The target is the Tol-pal system-associated acyl-CoA thioesterase from Gammaproteobacteria.

Target sequence: MYPTFTLPIRIYIEDTDAAGIVYYVNYLKFMERARTEYLRDIGFGHYLLTEDYLFVVRKADIRYKQPAKMDDLLSVSAQIIKLGKASLQFKQTLTRDDLILCEATIDIACVDKQNLKPCALPSRLTDLLLASHYE

Starting minibinder sequence: GRAGFRFVIYAKPGLALPVEIYRDEDGDFRLSIEAVEYDPDEPPELSEDPEDFDDPEEYEEIRRAASEIADNALEFARENGLP

Computed backbone of the complex, before any changes:
């Protein structure tokens, strides 16, 4: 089992439509921030600043259960539920006051920056992830 | 089947983002996006409205969400692996 990271995000007017409801696409942005901070928290750092590879979202499966609205304080989680040779699968939730607003499974692929073909996850990352893994 | 909206964003030659947006059996709004490589000489074909809608308000809600997703998916593809 891998640890869960949680990021607090306040909803501002810029995140919402005219009725004060968060645009569906912004949930993806919030989840991306949580994944970025997860990698920082385990000691890997800014994955977008690496020279040899990129992390791309290969697949996203999202269930929107309840709307988020202006001035909500969300708890955005990220947990790795599958570690592949060239991929990561995240389970993510957005929560307000213990109410789950959104659930997602996000598949991340590692690709070579030069040719954009799949490549293995850096060993430094997999070592950090395995060190955080527990039964 | 289910009321939904399917479309494909062509992020660049050889890379497509099939998108499905629908309301599931429990009434929850669902979004599925997957990055797919394709032969640029044989692009995949998908209709704009693969499912009939009984409720005009549900159709409009899903169409609006699909438009939002299309704009962000294209930007996401450009920023995350398509130098």
């Amino acid at each position: 089992m891998y640890p869960t990271f949680t990021l607090p995000i306040r909803i501002y007017i810029e995140d919402t439509d005219a009725a004060g409801i968060v645009y569906y696409v912004n949930y993806l942005k919030f989840m991306e921030r949580a994944r970025t901070e997860y990698l920082r928290d385990i000691g890997f750092g800014h994955y977008l600043l690496t020279e040899d590879y990129l992390f791309v979202v290969r697949k996203a499966d999202i269930r929107y259960k309840q709307p988020a609205k202006m001035d909500d304080l969300l708890s955005v989680s990220a947990q790795i539920i599958k570690l592949g040779k060239a991929s990561l699968q995240f389970k993510q939730t957005l929560t307000r006051d213990d109410l789950i607003l959104c659930e997602a499974t996000i598949d991340i692929a590692c690709v070579d920056k030069q040719n954009l073909k799949p490549c293995a996850l850096p060993s430094r990352l997999t070592d950090l992830l395995l060190a955080s893994h527990y039964e | 089947g289910r009321a939904g909206f399917r479309f494909v964003i062509y992020a660049k030659p050889g890379l497509a983002l099939p998108v499905e947006i629908y309301r599931d059996e429990d009434g929850d709004f669902r979004l599925s996006i997957e990055a797919v490589e394709y032969d640029p000489d044989e692009p995949p074909e998908l209709s704009e409205d693969p499912e009939d809608f009984d409720d005009p308000e549900e159709y409009e809600e899903i169409r609006r969400a699909a438009s939002e997703i299309a704009d962000n998916a294209l930007e996401f593809a450009r920023e995350n692996g398509l130098p």

All structures and binding outcomes here are computed predictions, not measurements.

## Round 1: Phe76→Met

Predicted binding strength for the Phe76→Met variant seems level with the reference, the best design so far, which at this point is the starting binder. Phe76, on the binder's helix, has no steady contact with the target. Methionine only grazes the target's Val25 and Leu28, while binder Ile69 picks up packing against target Tyr24. These additions apparently count for little, and Phe76 stays.

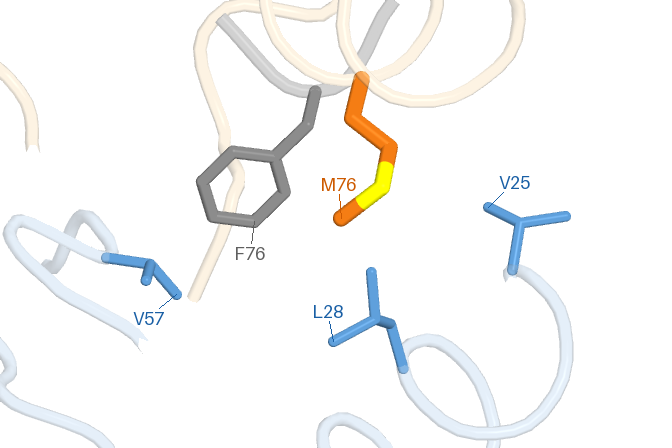
Phe76→Met beside target Val25, Leu28 and Val57, with the old side chain in gray, the new one in orange and target residues in blue. Each close-up shows one of several predicted models, with close polar atoms joined by dashes; some don't hold up in repeat predictions, and the text doesn't count them.

## Round 2: Ser32→Val

Against the target, the Ser32→Val variant is predicted to perform better than the reference. Position 32 lies on the binder's third strand, whose backbone hydrogen-bonds to a strand of the target. Serine only brushes target Ala60 and Asp61, whereas valine packs against Asp61. Valine's branched side chain also favors strand geometry, so it may steady the pairing.

Elsewhere, binder Asp28 and Glu79 gain salt bridges to target Lys65 and Lys29, respectively. Binder Asp28 stops packing on target Arg63, and binder Glu61 loses its hydrogen bond to target Tyr24. Val32 is carried forward.

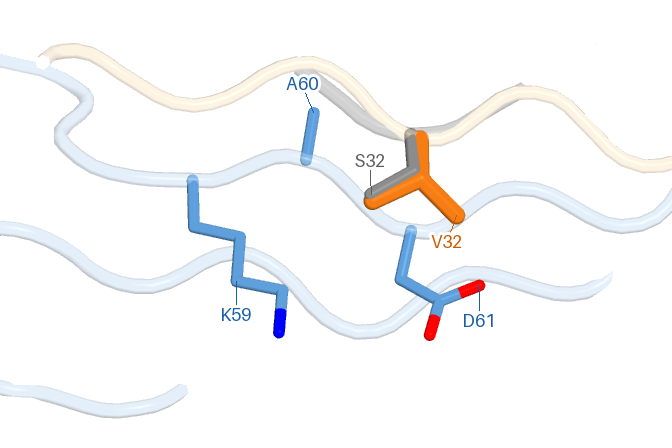
Ser32→Val with target Lys59, Ala60 and Asp61.

## Round 3: Ala35→Leu

Versus the reference, Ala35→Leu is expected to bind about equally well. In the loop after the third strand, both residues pack on target Arg58 and form a backbone hydrogen bond with it, so the larger side chain finds no new partner. Binder Glu34 gains a salt bridge to target Arg58, and binder Glu61 regains its bond to target Tyr24, but binder Glu75 and Glu79 lose their salt bridges to target Lys29. These shifts may cancel. Ala35 stays.

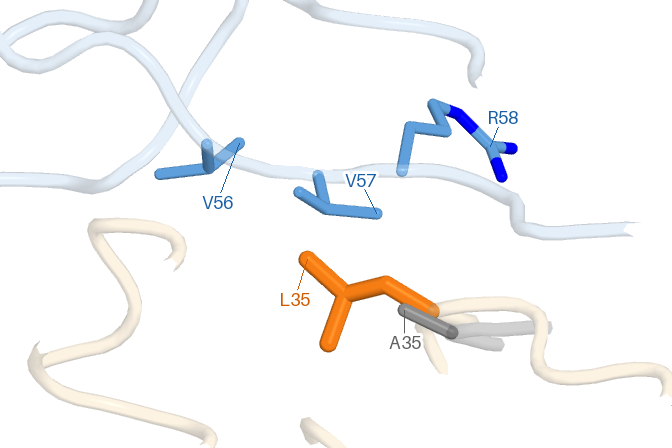
Ala35→Leu with target Val56, Val57 and Arg58.

## Round 4: Glu68→Gln

Under Glu68→Gln, the modelled interface becomes neither appreciably stronger nor weaker. Glu68, on the binder's helix, packs on target Tyr23 and Tyr24 and hydrogen-bonds to the Tyr24 backbone. Glutamine gives up the packing on Tyr24 but keeps the rest. A neutral amide can make this hydrogen bond too, which suggests that the charge is dispensable. The edit is not kept.

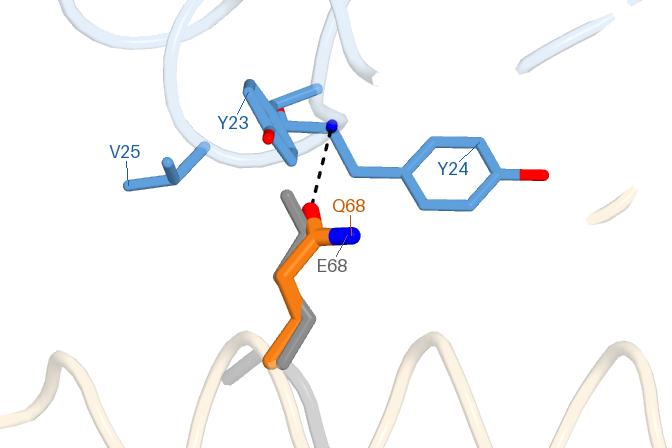
Glu68→Gln with target Tyr23, Tyr24 and Val25.

## Round 5: Leu82→Ala

The binder bearing Leu82→Ala is predicted to engage the target about as tightly as the reference does. Leu82, in the binder's C-terminal tail, makes only glancing contact with target Val56 and Val57, and alanine makes no steady contact. Trimming a hydrophobic side chain probably costs little when it is hardly packed to begin with. Leu82 remains.

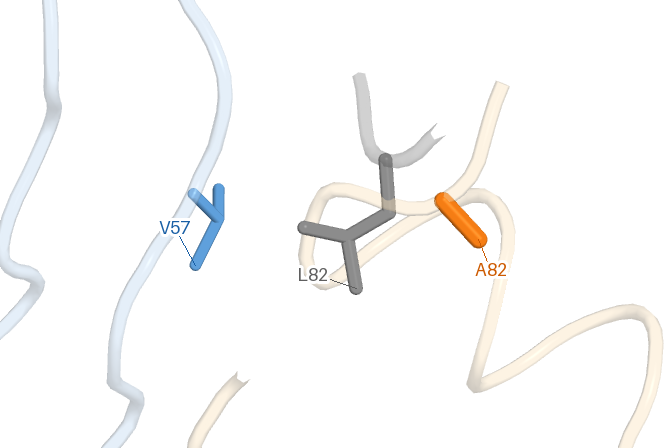
Leu82→Ala with target Val57.

## Round 6: Ala65→Val

Computed binding strength for the Ala65→Val variant seems on a level with the reference. At this position on the binder's helix, alanine already packs against target Tyr24, and valine does the same without reaching anything else. There appears to be room for the extra bulk but no reward for it, and Ala65 stays.

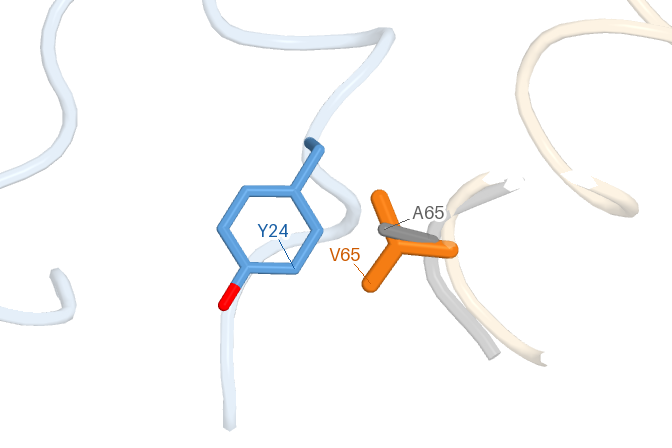
Ala65→Val with target Tyr24.

## Round 7: Asn80→Phe

Against the target, the Asn80→Phe variant is predicted to perform far better than the reference. Asn80, near the end of the binder's helix, packs on target Val57 and makes a backbone hydrogen bond to it. Phenylalanine gives up that bond but lies against a whole stretch of the target strand: Val57, Arg58, Lys59 and Ala60. A broad ring can cover small hydrophobic residues along with the nonpolar parts of charged ones, and this added burial probably explains the gain.

Along the helix, binder Ile69 now packs on target Tyr24 and binder Glu75 on target Val25. The variant comes out ahead even though binder Glu79 loses its salt bridge to target Lys29 and binder Glu68 moves near the like-charged target Asp17. Phe80 joins Val32 in the reference.

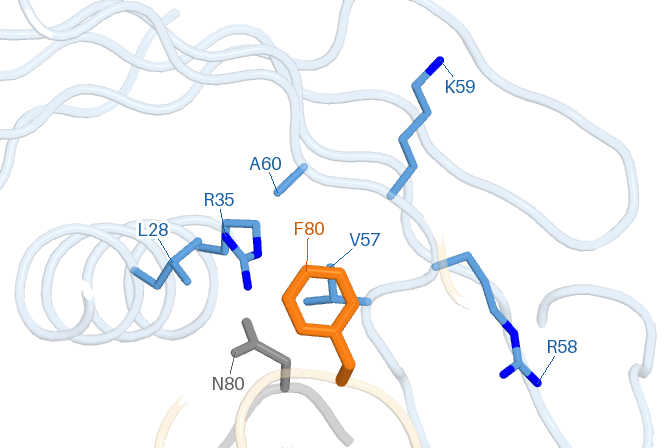
Asn80→Phe with target Leu28, Arg35, Val57, Arg58, Lys59 and Ala60.

## Round 8: Ile33→Gln

Versus the reference, Ile33→Gln is expected to bind far worse. Ile33, on the binder's third strand, forms a backbone hydrogen bond with target Ala60. With glutamine, the binder cannot be placed on the target with any confidence, so there are no new contacts to compare. Glutamine could in principle make the same backbone bond. One possibility is that the hydrophobic, branched isoleucine supports the binder's own fold and holds the strand in position. Ile33 is retained.

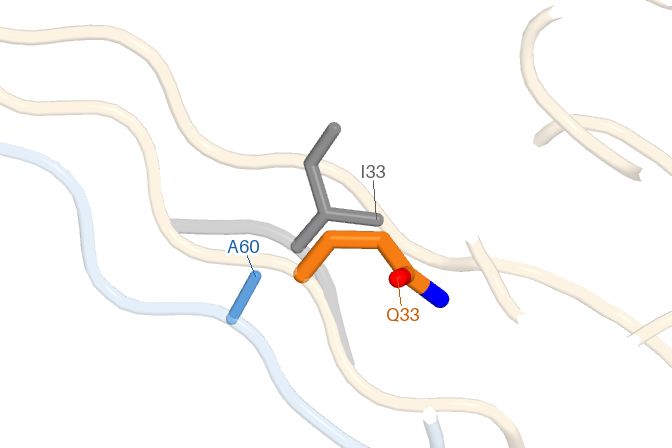
Ile33→Gln with target Ala60.

## Round 9: Glu75→Asp

Under Glu75→Asp, the predicted interface stays about as strong as before. Glu75, on the binder's helix, packs on target Val25 and forms a salt bridge with target Lys29. Aspartate keeps both contacts and also packs on Lys29. The long, flexible lysine can presumably meet an acid of either length. Glu75 stays.

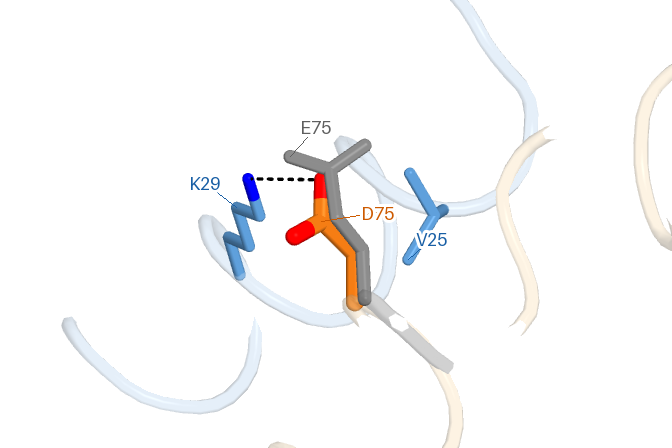
Glu75→Asp with target Val25 and Lys29.

## Round 10: Phe29→Trp

The binder bearing Phe29→Trp is predicted to engage the target less tightly than the reference does. Phe29, on the binder's third strand, packs on target Tyr24 and Tyr64 and forms a backbone hydrogen bond with Tyr64. Tryptophan keeps the bond but loses the packing on both tyrosines, suggesting that its double ring fits poorly there. Binder Phe80 is affected as well, losing contact with target Arg58 and Ala60 while gaining a backbone bond to target Val57. The edit is dropped.

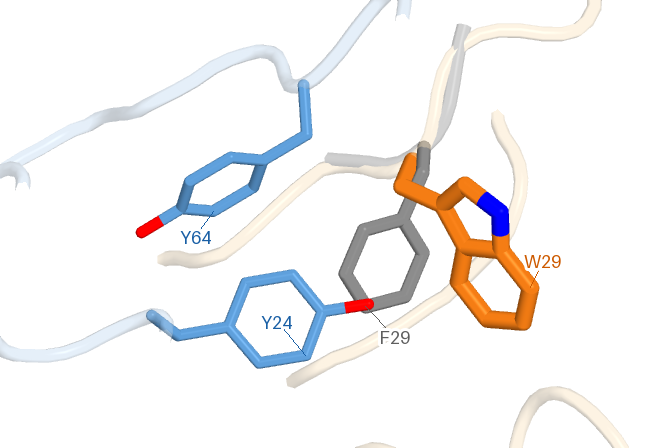
Phe29→Trp with target Tyr24 and Tyr64.

## Round 11: Phe29→Met

Modelled binding strength for the Phe29→Met variant seems to match the reference. Like phenylalanine, methionine packs on target Tyr24 and Tyr64 and keeps the backbone bond to Tyr64. The tyrosines apparently accept a flexible nonpolar chain in place of an aromatic partner. The reference is unchanged.

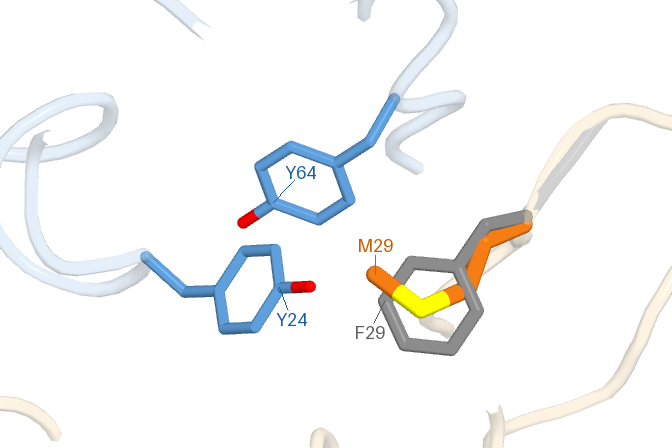
Phe29→Met with target Tyr24 and Tyr64.

## Round 12: Phe29→Leu

Against the target, the Phe29→Leu variant is predicted to perform better than the reference. Leucine has the same packing on target Tyr24 and Tyr64 and the same backbone bond, so the contacts alone do not explain the gain. It is more compact than phenylalanine or tryptophan and less flexible than methionine, which may give it the most comfortable fit. Leu29 is carried forward with Val32 and Phe80.

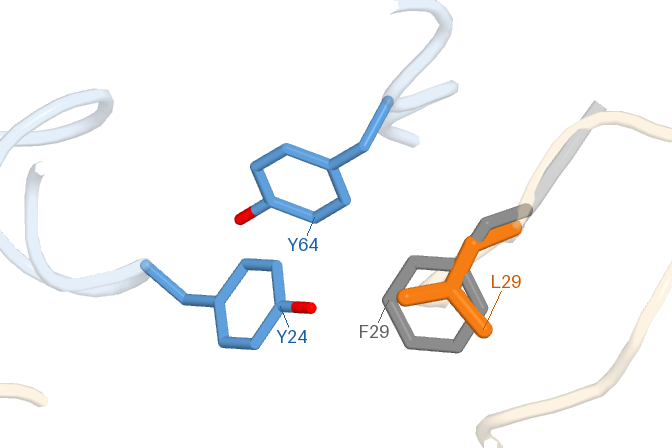
Phe29→Leu with target Tyr24 and Tyr64.

## Round 13: Asn72→His

Versus the reference, Asn72→His is expected to bind about as well. Asn72, on the binder's helix, packs on target Val25. Histidine keeps that contact and also reaches target Tyr23, but touching another residue need not make an interface stronger. Asn72 stays.

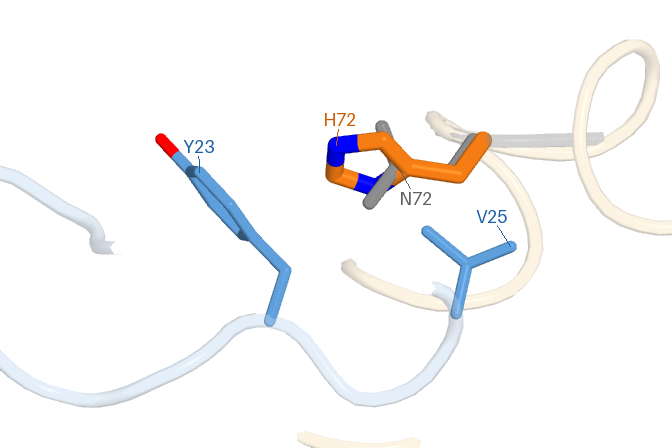
Asn72→His with target Tyr23 and Val25.

## Round 14: Glu79→Leu

Under Glu79→Leu, the computed interface becomes neither clearly stronger nor weaker. Both side chains pack from the binder's helix onto target Leu28 and Lys29, and binder Phe76 loses its packing on target Tyr24 in the variant. Glutamate's nonpolar stem may already supply much of what leucine offers here. Glu79 is retained.

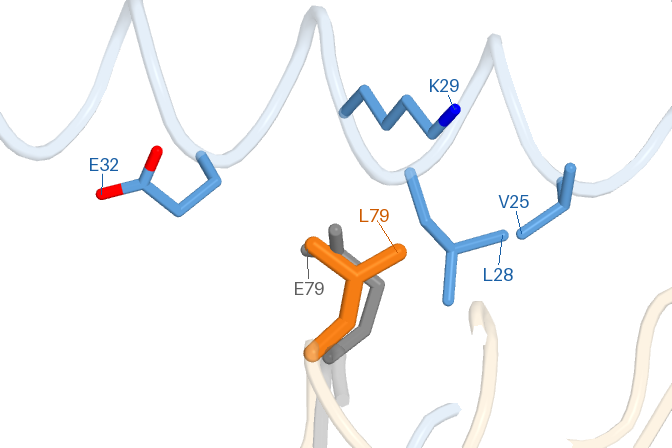
Glu79→Leu with target Val25, Leu28, Lys29 and Glu32.

## Round 15: Asp26→Arg

The binder bearing Asp26→Arg is predicted to engage the target about as tightly as the reference does. Asp26, in the loop before the binder's third strand, forms a salt bridge with target Arg63. Arginine replaces that attraction with a positive charge near target Arg63 and Lys65, although it also packs on Arg63. The packing may offset the repulsion, or water may screen the charges around this loop. Asp26 stays.

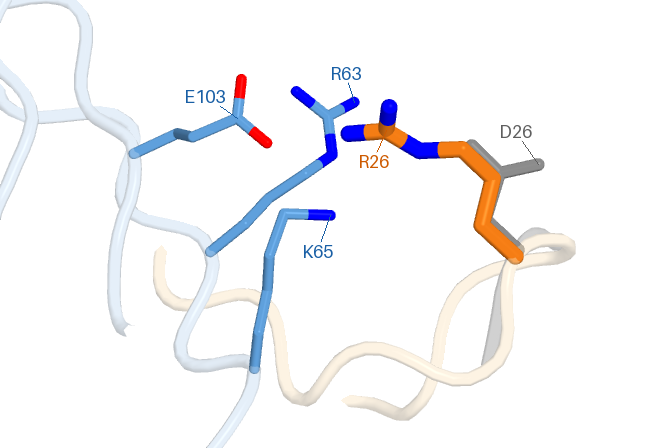
Asp26→Arg with target Arg63, Lys65 and Glu103.

## Round 16: Val32→Ala

Predicted binding strength for the Val32→Ala variant seems lower than for the reference. In the current reference, Val32 only lightly touches target Lys59, Ala60 and Asp61, and alanine still brushes the last two. Binder Asp26 loses its salt bridge to target Arg63, while binder Asp28 gains packing on that arginine. With so little direct contact at stake, valine's advantage over both serine and alanine may come mainly from its preference for strands. Val32 is retained.

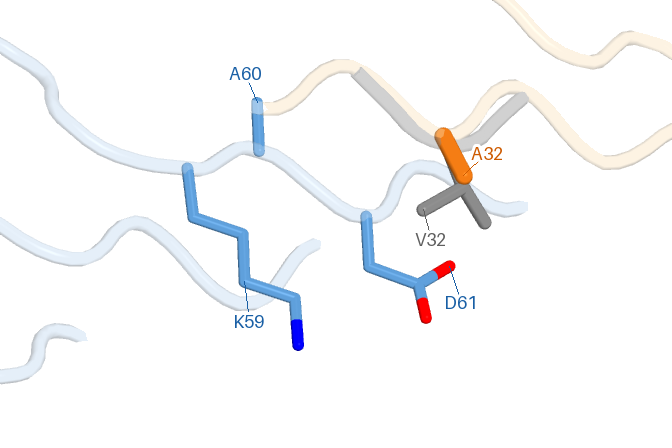
Val32→Ala with target Lys59, Ala60 and Asp61.

## Round 17: Glu68→Gln

Against the target, the Glu68→Gln variant is predicted to perform on par with the reference. The setting differs from round 4, because binder Glu68 now lies near target Asp17. Glutamine removes that pairing of like charges while keeping the packing on target Tyr23 and Tyr24 and the bond to the Tyr24 backbone. Binder Leu82 also gains contact with target Val111. The repulsion appears to be mild, and Glu68 stays.

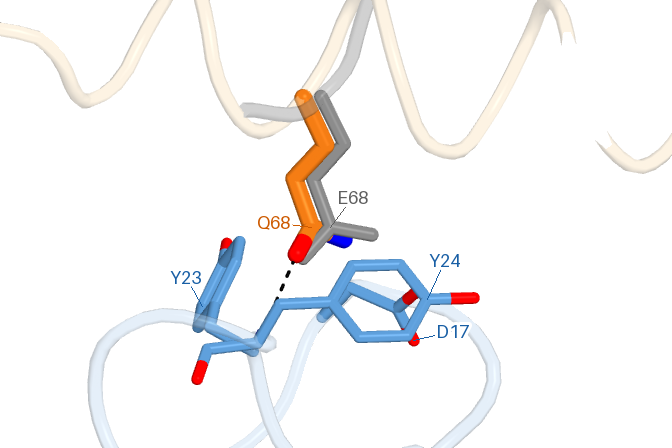
Glu68→Gln with target Asp17, Tyr23 and Tyr24.

## Round 18: Phe80→Glu

Versus the reference, Phe80→Glu is expected to bind far worse. Glutamate forms a salt bridge with target Arg35 and still packs on target Val57, but the ring's contacts with target Arg58, Lys59 and Ala60 disappear. Binder Ile69 and Glu75 also lose their packing on target Tyr24 and Val25, respectively, and binder Glu68 is no longer near target Asp17. Together with round 7, this suggests that the site needs broad nonpolar coverage, which a salt bridge cannot replace. Phe80 is retained.

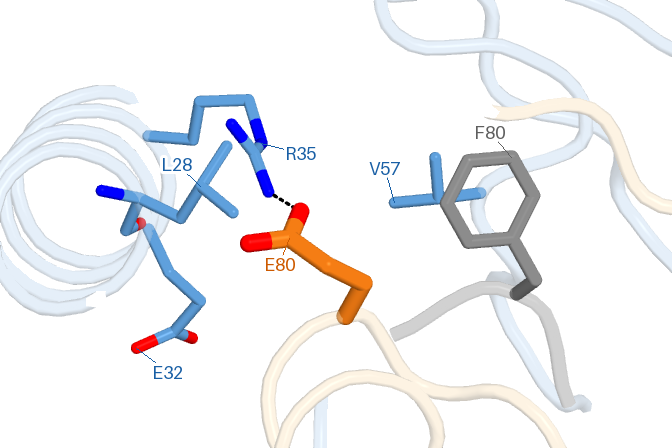
Phe80→Glu with target Leu28, Glu32, Arg35 and Val57, the old binder laid onto the new pose.

## Round 19: Ile69→Glu

Under Ile69→Glu, the predicted interface becomes much weaker. Ile69 packs from the binder's helix onto target Tyr24, whereas glutamate hardly reaches it. The neighboring binder Glu68 also loses its packing on target Tyr23 and Tyr24 and its hydrogen bond to the Tyr24 backbone. A charge in this hydrophobic position probably unseats the adjoining part of the helix. Ile69 stays.

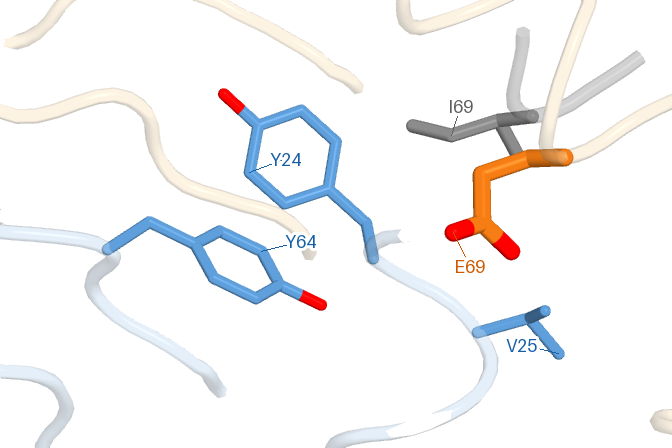
Ile69→Glu with target Tyr24, Val25 and Tyr64.

## The final design

The best design overall carries Phe29→Leu + Ser32→Val + Asn80→Phe. It is predicted to bind far better than the starting binder, and its interface is modelled with confidence.

Final sequence: GRAGFRFVIYAKPGLALPVEIYRDEDGDLRLVIEAVEYDPDEPPELSEDPEDFDDPEEYEEIRRAASEIADNALEFAREFGLP

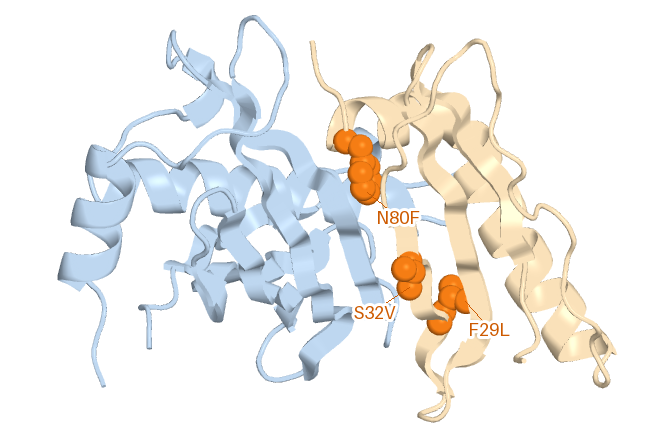
The whole final complex, with the target in pale blue, the binder in pale orange and the side chains that differ from the start as orange spheres.

## What this target wants from a binder

The predictions favor a binder that pairs a strand with the target's strand and lays a helix over target Tyr24, Val25 and Leu28. The pairing runs through backbone hydrogen bonds from binder positions 29, 31, 33 and 35 to target Tyr64, Ile62, Ala60 and Arg58, respectively. On this binder strand, the predictions favor the branched Val32 and Ile33, along with a medium-sized hydrophobic residue at 29 against target Tyr24 and Tyr64, leucine being the best of those tried.

On the binder's helix, they favor an aromatic ring at 80, covering target Val57 through Ala60, and the hydrophobic Ile69 against target Tyr24. Binder position 68 can bond to the target's Tyr24 backbone with either an acid or an amide. Acidic binder residues complement target Lys29, Arg58, Arg63 and Lys65, although the charges at binder positions 26 and 79 appear replaceable, and extra bulk at 35, 65 or 72 brings no predicted gain.

The edits to avoid, according to the predictions, are those that put an acid at binder position 69 or 80, a polar glutamine at 33, a small serine or alanine at 32, or a bulky tryptophan at 29.